# Redesigning a nanobody against a Microthrix plasmid stabilization protein

The target is a plasmid stabilization system protein from Microthrix, possibly a single domain of it. The site spans helices and a stretch of strand.

Target sequence: MNGLTVSGRRLRSEFHPSAEDDLTEAWSWYEEQQPGLGDRFLDAVRAALDNVAQWPNSGTSAIEDPDGGIVERRVATWTFPYAIRYRTIGESIVVMAIYHQRRHPDFGTDRTP

Starting nanobody: QVQLQESGGGLVQAGGSLRLSCTTSGLTKSYFGLSWFRQAPGEEREFVGAINLLTDTTDYADSVKGRFTISRDNAKNTFYLQMNSLKTEDTAVYYCAASRRVTVTSVSDVDYWGQGTQVTVSS

This is the structural model for those sequences.
Amino acid sequence: MNGLTVSGRRLRSEFHPSAEDDLTEAWSWYEEQQPGLGDRFLDAVRAALDNVAQWPNSGTSAIEDPDGGIVERRVATWTFPYAIRYRTIGESIVVMAIYHQRRHPDFGTDRTP
Amino acid sequence: QVQLQESGGGLVQAGGSLRLSCTTSGLTKSYFGLSWFRQAPGEEREFVGAINLLTDTTDYADSVKGRFTISRDNAKNTFYLQMNSLKTEDTAVYYCAASRRVTVTSVSDVDYWGQGTQVTVSS
Repeated sequence: MNGLTVSGRRLRSEFHPSAEDDLTEAWSWYEEQQPGLGDRFLDAVRAALDNVAQWPNSGTSAIEDPDGGIVERRVATWTFPYAIRYRTIGESIVVMAIYHQRRHPDFGTDRTP
Repeated sequence: QVQLQESGGGLVQAGGSLRLSCTTSGLTKSYFGLSWFRQAPGEEREFVGAINLLTDTTDYADSVKGRFTISRDNAKNTFYLQMNSLKTEDTAVYYCAASRRVTVTSVSDVDYWGQGTQVTVSS
């Protein structure tokens, strides 16, 4: 052990119902562009979520409460122009939105777990 | 077309174990939920457990937590329900199910059903 301690814990991942809709809409759009592109998009989402489950604090602050506490974080998908916004609640990650990075920053901010 | 076929049901004594299999075909990556439901005679079909295929997260009904485990073998297009410490209350027809939803907790979330396999737990 070189002084780095890893807990080895992965958090569970859960989805807000509207984030499930986001996923389906993005998949459908990419499939319309090119068959199989939606599946590659899903692989990028899976990779990002796997990283967040292992390292939940790796995302950048996306939503803060009035006291400056971080409510939601975001991560970018690899190779696709999409971001995933999520909360950490207990030992779970809750995916709140999956959205194209050019969308308005308030997209899906009214969703509650 | 999505098709699901259960197998592995049968008669088992209370306290015993049984593993159900569900062979799938026609599932594209847009199907995010595989699940097990069960139905006892005269009862409504009830949720047993599910696996989220995007993140491999599993969830279970309270009545089976700690006793039942879902797993999958992608090379065989099969997912499983391992049932341990079986009780007579677990007697039911078990159905596998597929869904475009990531989170599956009720029959309204299900898009496709298998034919069902009978599990009978004797005392």

The target's strand contributes Arg12 through Phe15, and its helices supply hydrophobic Leu23, Trp27, Leu42 and Leu49 alongside charged Glu20, Asp39, Asp43 and Arg46. Numbering is sequential along each chain, not an antibody scheme. All structures and outcomes here are computed, with nothing measured at the bench. Each variant changes the nanobody and is compared with the baseline, the best design so far.

## Phe32Gly

Phe32, in CDR1, packs against the target's Leu23 and Leu42. With glycine there, the nanobody is predicted to bind more tightly, and this becomes the baseline. Gly32 makes no steady contact, but the nanobody's Leu54 gains packing on target Leu23 and Val45 while losing a backbone hydrogen bond to Arg46, and its Lys29 now packs on target Asp43. Removing the ring may let neighboring residues settle closer.

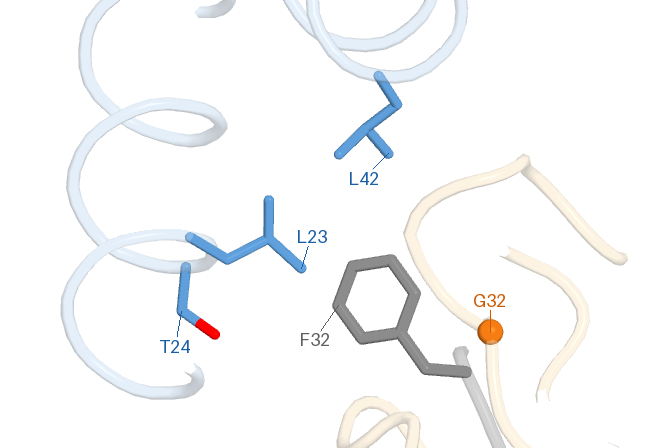
Phe32Gly near target Leu23, Thr24 and Leu42, with the old side chain gray, the new orange and the target blue. In every panel, a dashed line is a polar contact in that particular model; the discussion ignores those that don't recur across predictions.

## Ser30Asn and Thr57Asn

Ser30 rests on target Trp27, while Thr57, in CDR2, packs on target Arg12 and hydrogen-bonds to the Ser13 backbone. The pair of changes is expected to help, and both carry forward. The asparagines keep the same contacts, which leaves the gain unexplained.

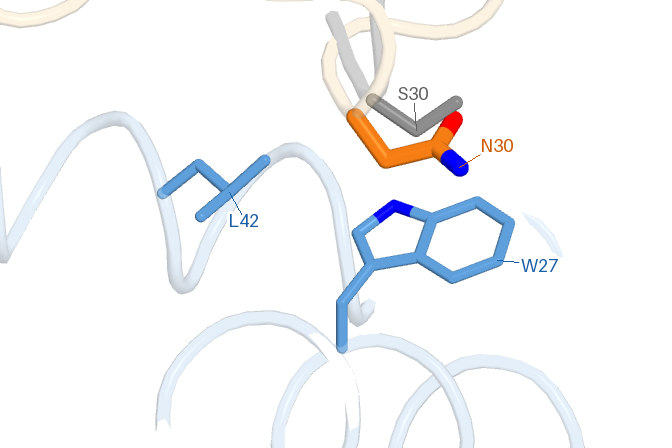
Ser30Asn beside target Trp27 and Leu42.

## Gly32Val, Leu53Ile and Val102Tyr

Gly32 has no steady partner, and Leu53 makes a backbone hydrogen bond to target Arg46. Val102, in CDR3, packs on target Phe15 and Glu20, with a backbone hydrogen bond to the latter. This combination is computed to be favorable and becomes the baseline.

Val32 still lacks steady contact, and Ile53 keeps its bond. Tyr102 drops the hydrogen bond but extends its packing to target Leu23, while the nanobody's Leu54 loosens from target Phe15, Arg46 and Leu49. The ring plausibly covers more hydrophobic surface, though no change can take sole credit.

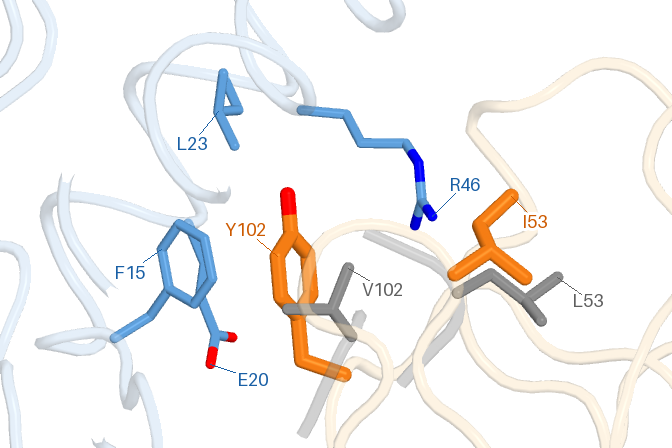
Val102Tyr and Leu53Ile with target Phe15, Glu20, Leu23 and Arg46.

## Leu54Val

Leu54 only grazes the target's Phe15, Leu23, Leu42, Arg46 and Leu49. Valine is predicted to bind more weakly, so leucine stays. Val54 packs on Phe15 and Leu23, but the nanobody's Tyr102 loses Leu23. Leucine's longer reach may fill this hydrophobic patch better than its light contacts suggest.

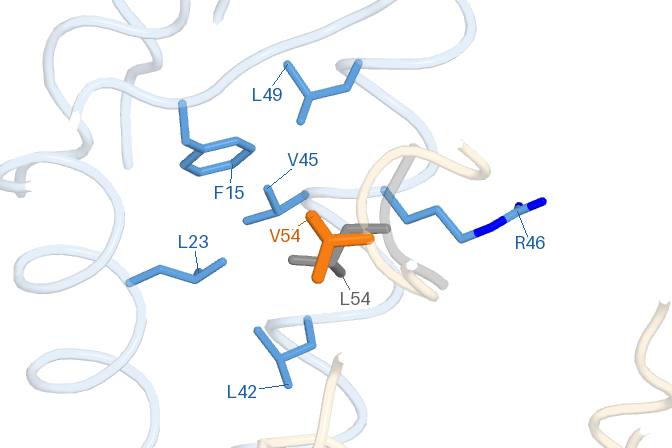
Leu54Val among target Phe15, Leu23, Leu42, Val45, Arg46 and Leu49.

## Thr55Tyr and Asp59Met

Thr55 packs on target Ser13 and Phe15, and Asp59 forms a salt bridge with target Arg12. Together the changes are expected to hurt badly, and neither is kept. Tyr55 retains the packing, but Met59 finds no steady partner, and the nanobody's Thr58 loses its backbone hydrogen bond to Arg12. A weakened hold on that arginine is a likely cause, although tyrosine's bulk may contribute.

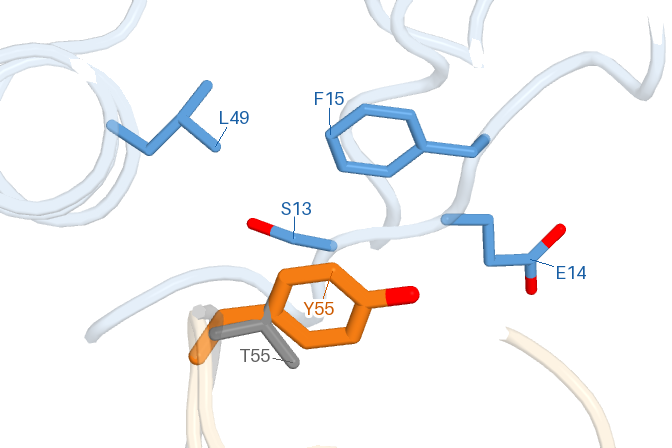
Thr55Tyr against target Ser13, Glu14, Phe15 and Leu49.

## Thr55Val

Here Thr55, on target Ser13 and Phe15, changes alone. Predicted binding is about the same, and the baseline stands. Val55 adds target Leu49, and the nanobody's Leu54 packs on target Phe15 and Leu42, to no net benefit. Valine matches threonine's shape, so the hydroxyl appears dispensable.

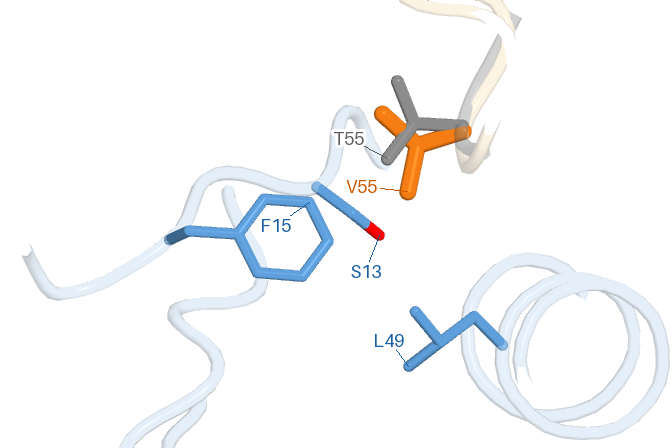
Thr55Val with target Ser13, Phe15 and Leu49.

## Lys29Ala and Thr55Glu

Lys29 packs on target Asp39 and Asp43, making a backbone hydrogen bond to the first and a salt bridge to the second. Thr55 lies on target Ser13 and Phe15. The variant is computed to be strongly unfavorable and is dropped. No reliable pose emerges, so contacts cannot be read. Losing a salt bridge and placing a charge by Phe15 could each be costly.

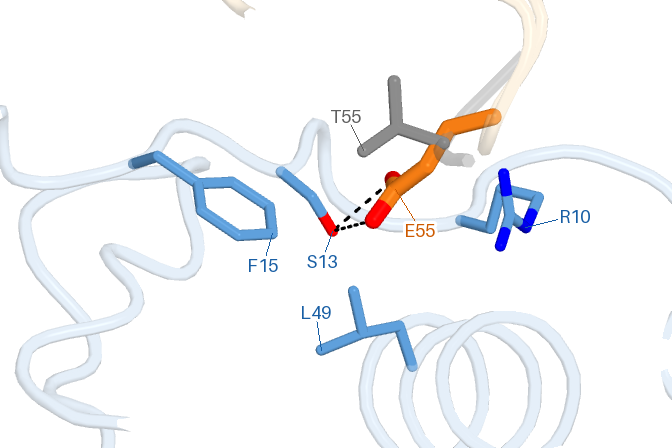
Thr55Glu near target Arg10, Ser13, Phe15 and Leu49.

## Lys29Ile, Asn30Asp and Tyr102Leu

In the baseline, Lys29 holds target Asp39 and Asp43, Asn30 touches Trp27, and Tyr102 covers Phe15, Glu20 and Leu23. This variant is predicted to bind far worse and is discarded.

The pose shifts. Ile29 has no steady contact, Asp30 makes a backbone hydrogen bond to target Arg46, and Leu102 keeps tyrosine's partners. The nanobody's Tyr31 moves onto target Asp39, Leu42 and Asp43, but its Thr28 leaves Trp27, its Asn57 stops packing on Arg12, and its Asp56 loses a salt bridge to Arg46. Without the lysine, CDR1 may slip out of register.

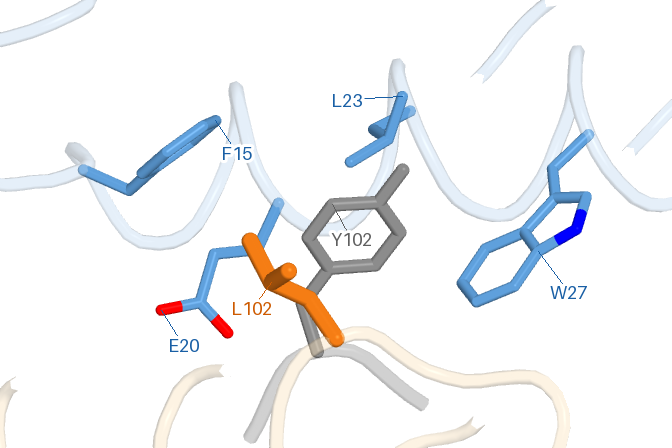
Tyr102Leu with target Phe15, Glu20, Leu23 and Trp27, the old binder laid onto the new pose.

## Lys29Ile, Asn30Arg and Tyr102Leu

The same residues change, with arginine now replacing Asn30 on target Trp27. Much weaker binding is predicted, and the baseline holds. The pose shifts again, with the same losses at nanobody Thr28, Asp56 and Asn57. Arg30 forms a salt bridge with target Asp43 but also lies against the like-charged Arg46. Since opposite charges at position 30 fare similarly, suspicion falls on the shared changes, or on losing asparagine itself.

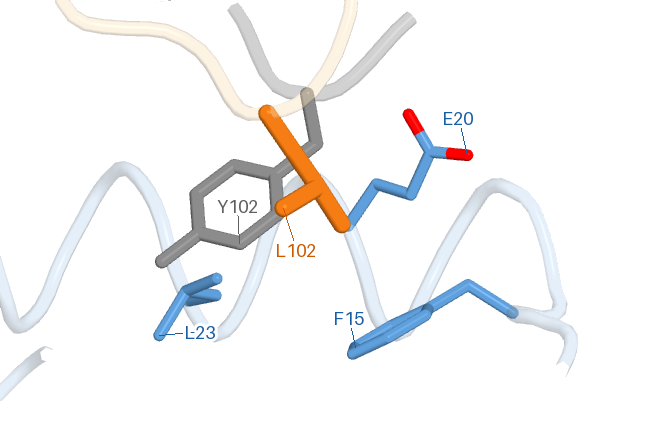
Tyr102Leu with target Phe15, Glu20 and Leu23, the old binder laid onto the new pose.

## Lys29Gly and Asn57Thr

Lys29 engages target Asp39 and Asp43, while Asn57 meets Arg12 and the Ser13 backbone. These changes are expected to hurt and are not retained. Thr57 preserves its contacts, but Gly29 keeps only the backbone bond to Asp39. New contacts from nanobody Leu54 to target Phe15 and from Thr55 to target Arg10 do not compensate. The missing salt bridge is the likelier cause, though undoing the earlier change at 57 may matter.

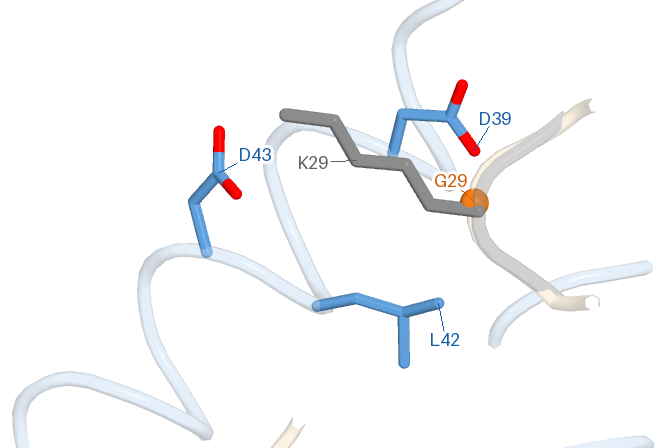
Lys29Gly beside target Asp39, Leu42 and Asp43.

## Thr28Asn

Thr28 packs on target Trp27. Asparagine leaves predicted binding essentially unchanged, so threonine stays. Asn28 touches the same ring, suggesting that either small polar residue serves.

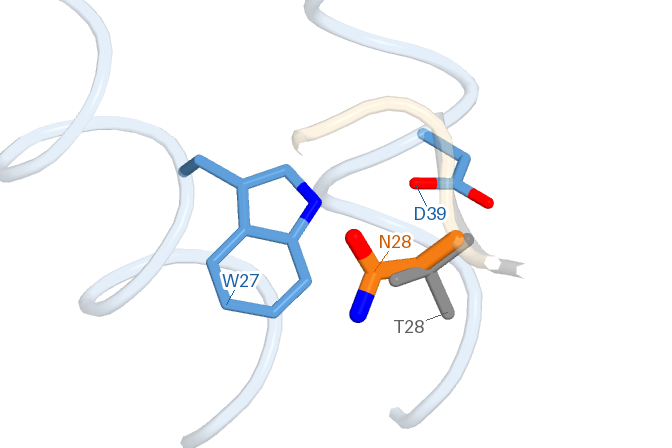
Thr28Asn near target Trp27 and Asp39.

## Thr28Trp, Asn30Asp and Tyr102Phe

Thr28 and Asn30 both touch target Trp27, and Tyr102 lies on Phe15, Glu20 and Leu23. The set is computed to be very unfavorable and is dropped. Phe102 keeps its partners, while Asp30 loses steady contact. Trp28 spreads over target Trp27, Asp39 and Leu42, and the nanobody's Lys29 gives up its backbone bond and packing at the aspartates to lie on Trp27. The large ring may be displacing the lysine.

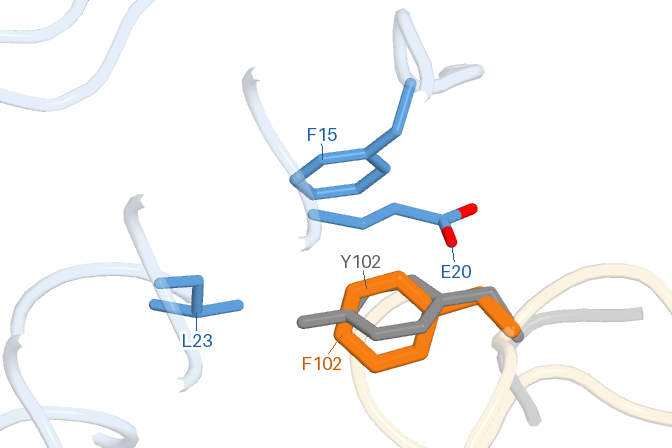
Tyr102Phe with target Phe15, Glu20 and Leu23.

## Ile53Asn and Tyr102Ile

Ile53 bonds through the backbone to target Arg46, and Tyr102 spans Phe15, Glu20 and Leu23. The nanobody is predicted to bind much more weakly, so neither change stays. Asn53 keeps its bond. Ile102, like the original valine, makes a backbone bond to Glu20 but misses Leu23. Shorter reach may explain part of the loss, though an effect of Asn53 cannot be excluded.

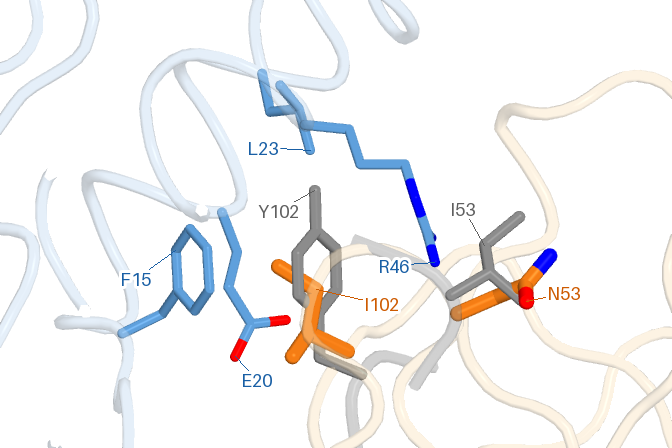
Tyr102Ile and Ile53Asn with target Phe15, Glu20, Leu23 and Arg46.

## Asn30Val, Asn57Trp and Asp59Tyr

Asn30 touches target Trp27, Asn57 contacts Arg12 and Ser13, and Asp59 pairs with Arg12. Changing all three is expected to hurt greatly, and the baseline remains. Val30 and Trp57 keep their packing, but the Ser13 hydrogen bond, the salt bridge and nanobody Thr58's bond to Arg12 all vanish. Although CDR3 gains polar contacts with target Glu20, aromatic bulk seems a poor substitute for the bonds along the strand.

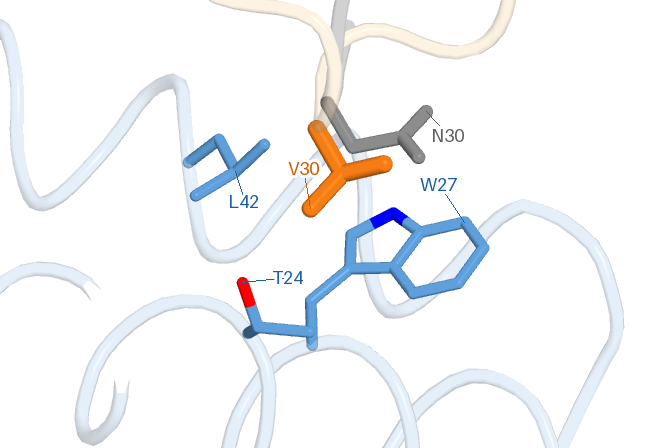
Asn30Val near target Thr24, Trp27 and Leu42.

## Leu54Thr

Leu54 brushes the hydrophobic patch around target Phe15, Leu23 and Leu49. With threonine, far worse binding is predicted, and leucine is retained. Thr54 packs only on Phe15. It is short like valine and also brings a hydroxyl into greasy surroundings, which probably explains the larger penalty.

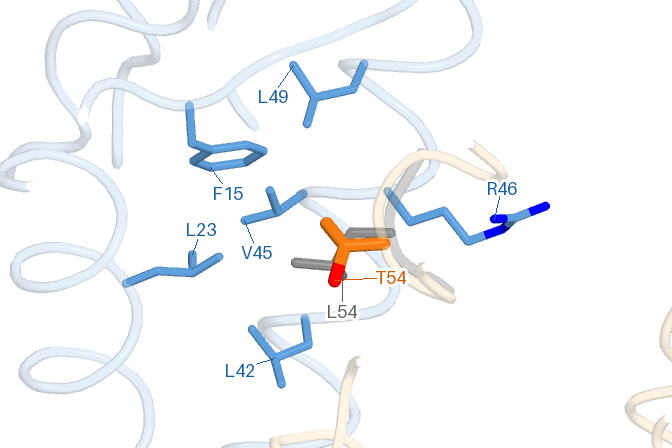
Leu54Thr among target Phe15, Leu23, Leu42, Val45, Arg46 and Leu49.

## Thr55Asp

Thr55 sits against target Ser13 and Phe15. Aspartate is computed to be highly unfavorable and is not adopted. Asp55 leaves Phe15 and only skims target Arg10 and Ser13. The nanobody's Lys29 also loses packing on target Asp43, while CDR3 gains bonds to Glu20. A spot that accepts valine probably cannot pay for stripping water from a carboxylate.

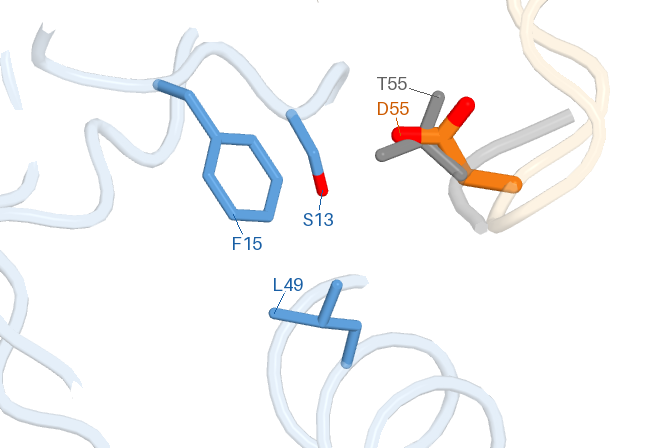
Thr55Asp with target Ser13, Phe15 and Leu49.

## Tyr102Pro

Tyr102 packs on target Phe15, Glu20 and Leu23. Proline is expected to hurt severely, so tyrosine stays. The nanobody takes a different pose, with Pro102 on target Thr24 and Trp27. Proline both removes the aromatic ring and constrains the backbone, and either could unseat CDR3.

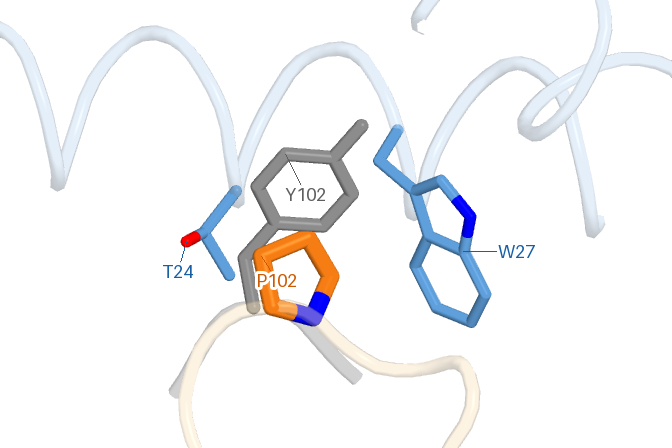
Tyr102Pro with target Thr24 and Trp27, the old binder laid onto the new pose.

## Tyr102Glu

Glutamate now replaces the tyrosine on target Phe15, Glu20 and Leu23. The variant is predicted to bind far more weakly and is set aside. It has no dependable pose, but a carboxylate would presumably repel Glu20 and suit the hydrophobic neighbors poorly.

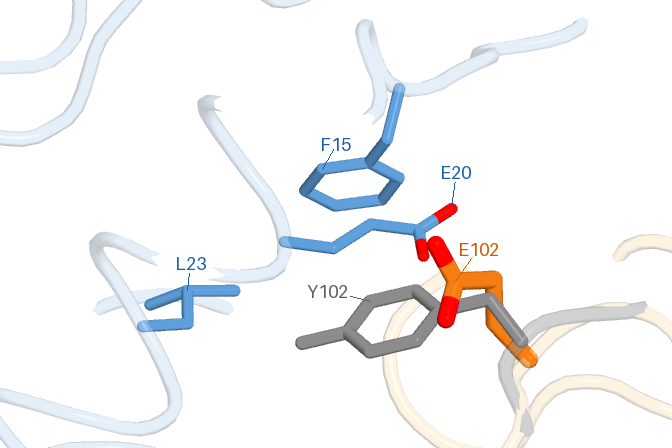
Tyr102Glu with target Phe15, Glu20 and Leu23, the variant laid onto the earlier design's pose.

## Lys29Ser and Asp59Arg

Lys29 and Asp59 form salt bridges with target Asp43 and Arg12, respectively. Replacing both is computed to be strongly unfavorable, and the baseline is unchanged. The pose is too uncertain to interpret, though both bridges are forfeited and Arg59 would face a like charge.

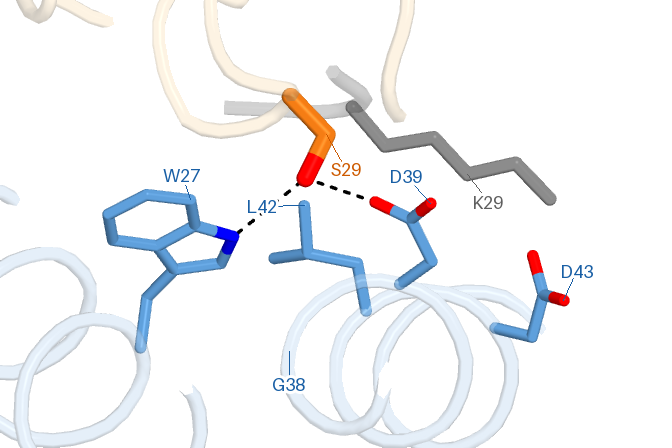
Lys29Ser near target Trp27, Gly38, Asp39, Leu42 and Asp43.

## What this target wants

The best design comes from the Gly32Val, Leu53Ile and Val102Tyr variant, which also carries Ser30Asn and Thr57Asn. It is predicted to bind far better than the starting nanobody, with a confidently modelled interface.

Final sequence: QVQLQESGGGLVQAGGSLRLSCTTSGLTKNYVGLSWFRQAPGEEREFVGAINILTDNTDYADSVKGRFTISRDNAKNTFYLQMNSLKTEDTAVYYCAASRRYTVTSVSDVDYWGQGTQVTVSS

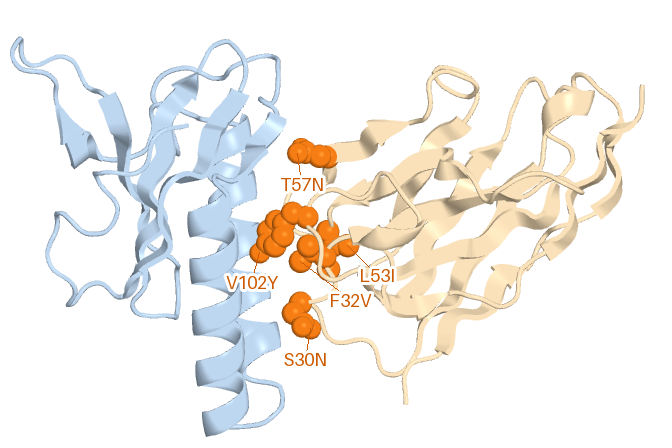
The final complex, with the target pale blue, the binder pale orange and side chains that differ from the start as orange spheres.

The predictions favor hydrophobic packing around target Phe15 and Leu23. On the nanobody, that means tyrosine at 102, leucine at 54, a compact uncharged threonine or valine at 55, and something smaller than phenylalanine at 32. Small polar residues at 28 and 30 suit target Trp27.

Around this core, they favor complementary charges: Lys29 for target Asp43, Asp56 for Arg46, and Asp59 for Arg12, with Asn57 and Thr58 hydrogen-bonding along the target's strand. Every variant replacing Lys29 or Asp59 is predicted to bind worse, although neither was changed alone.

The clearest things to avoid are acidic residues at 55 or 102, proline at 102, and shorter or polar side chains at 54. Added contacts bring no predicted gain when they come at the expense of the salt bridges.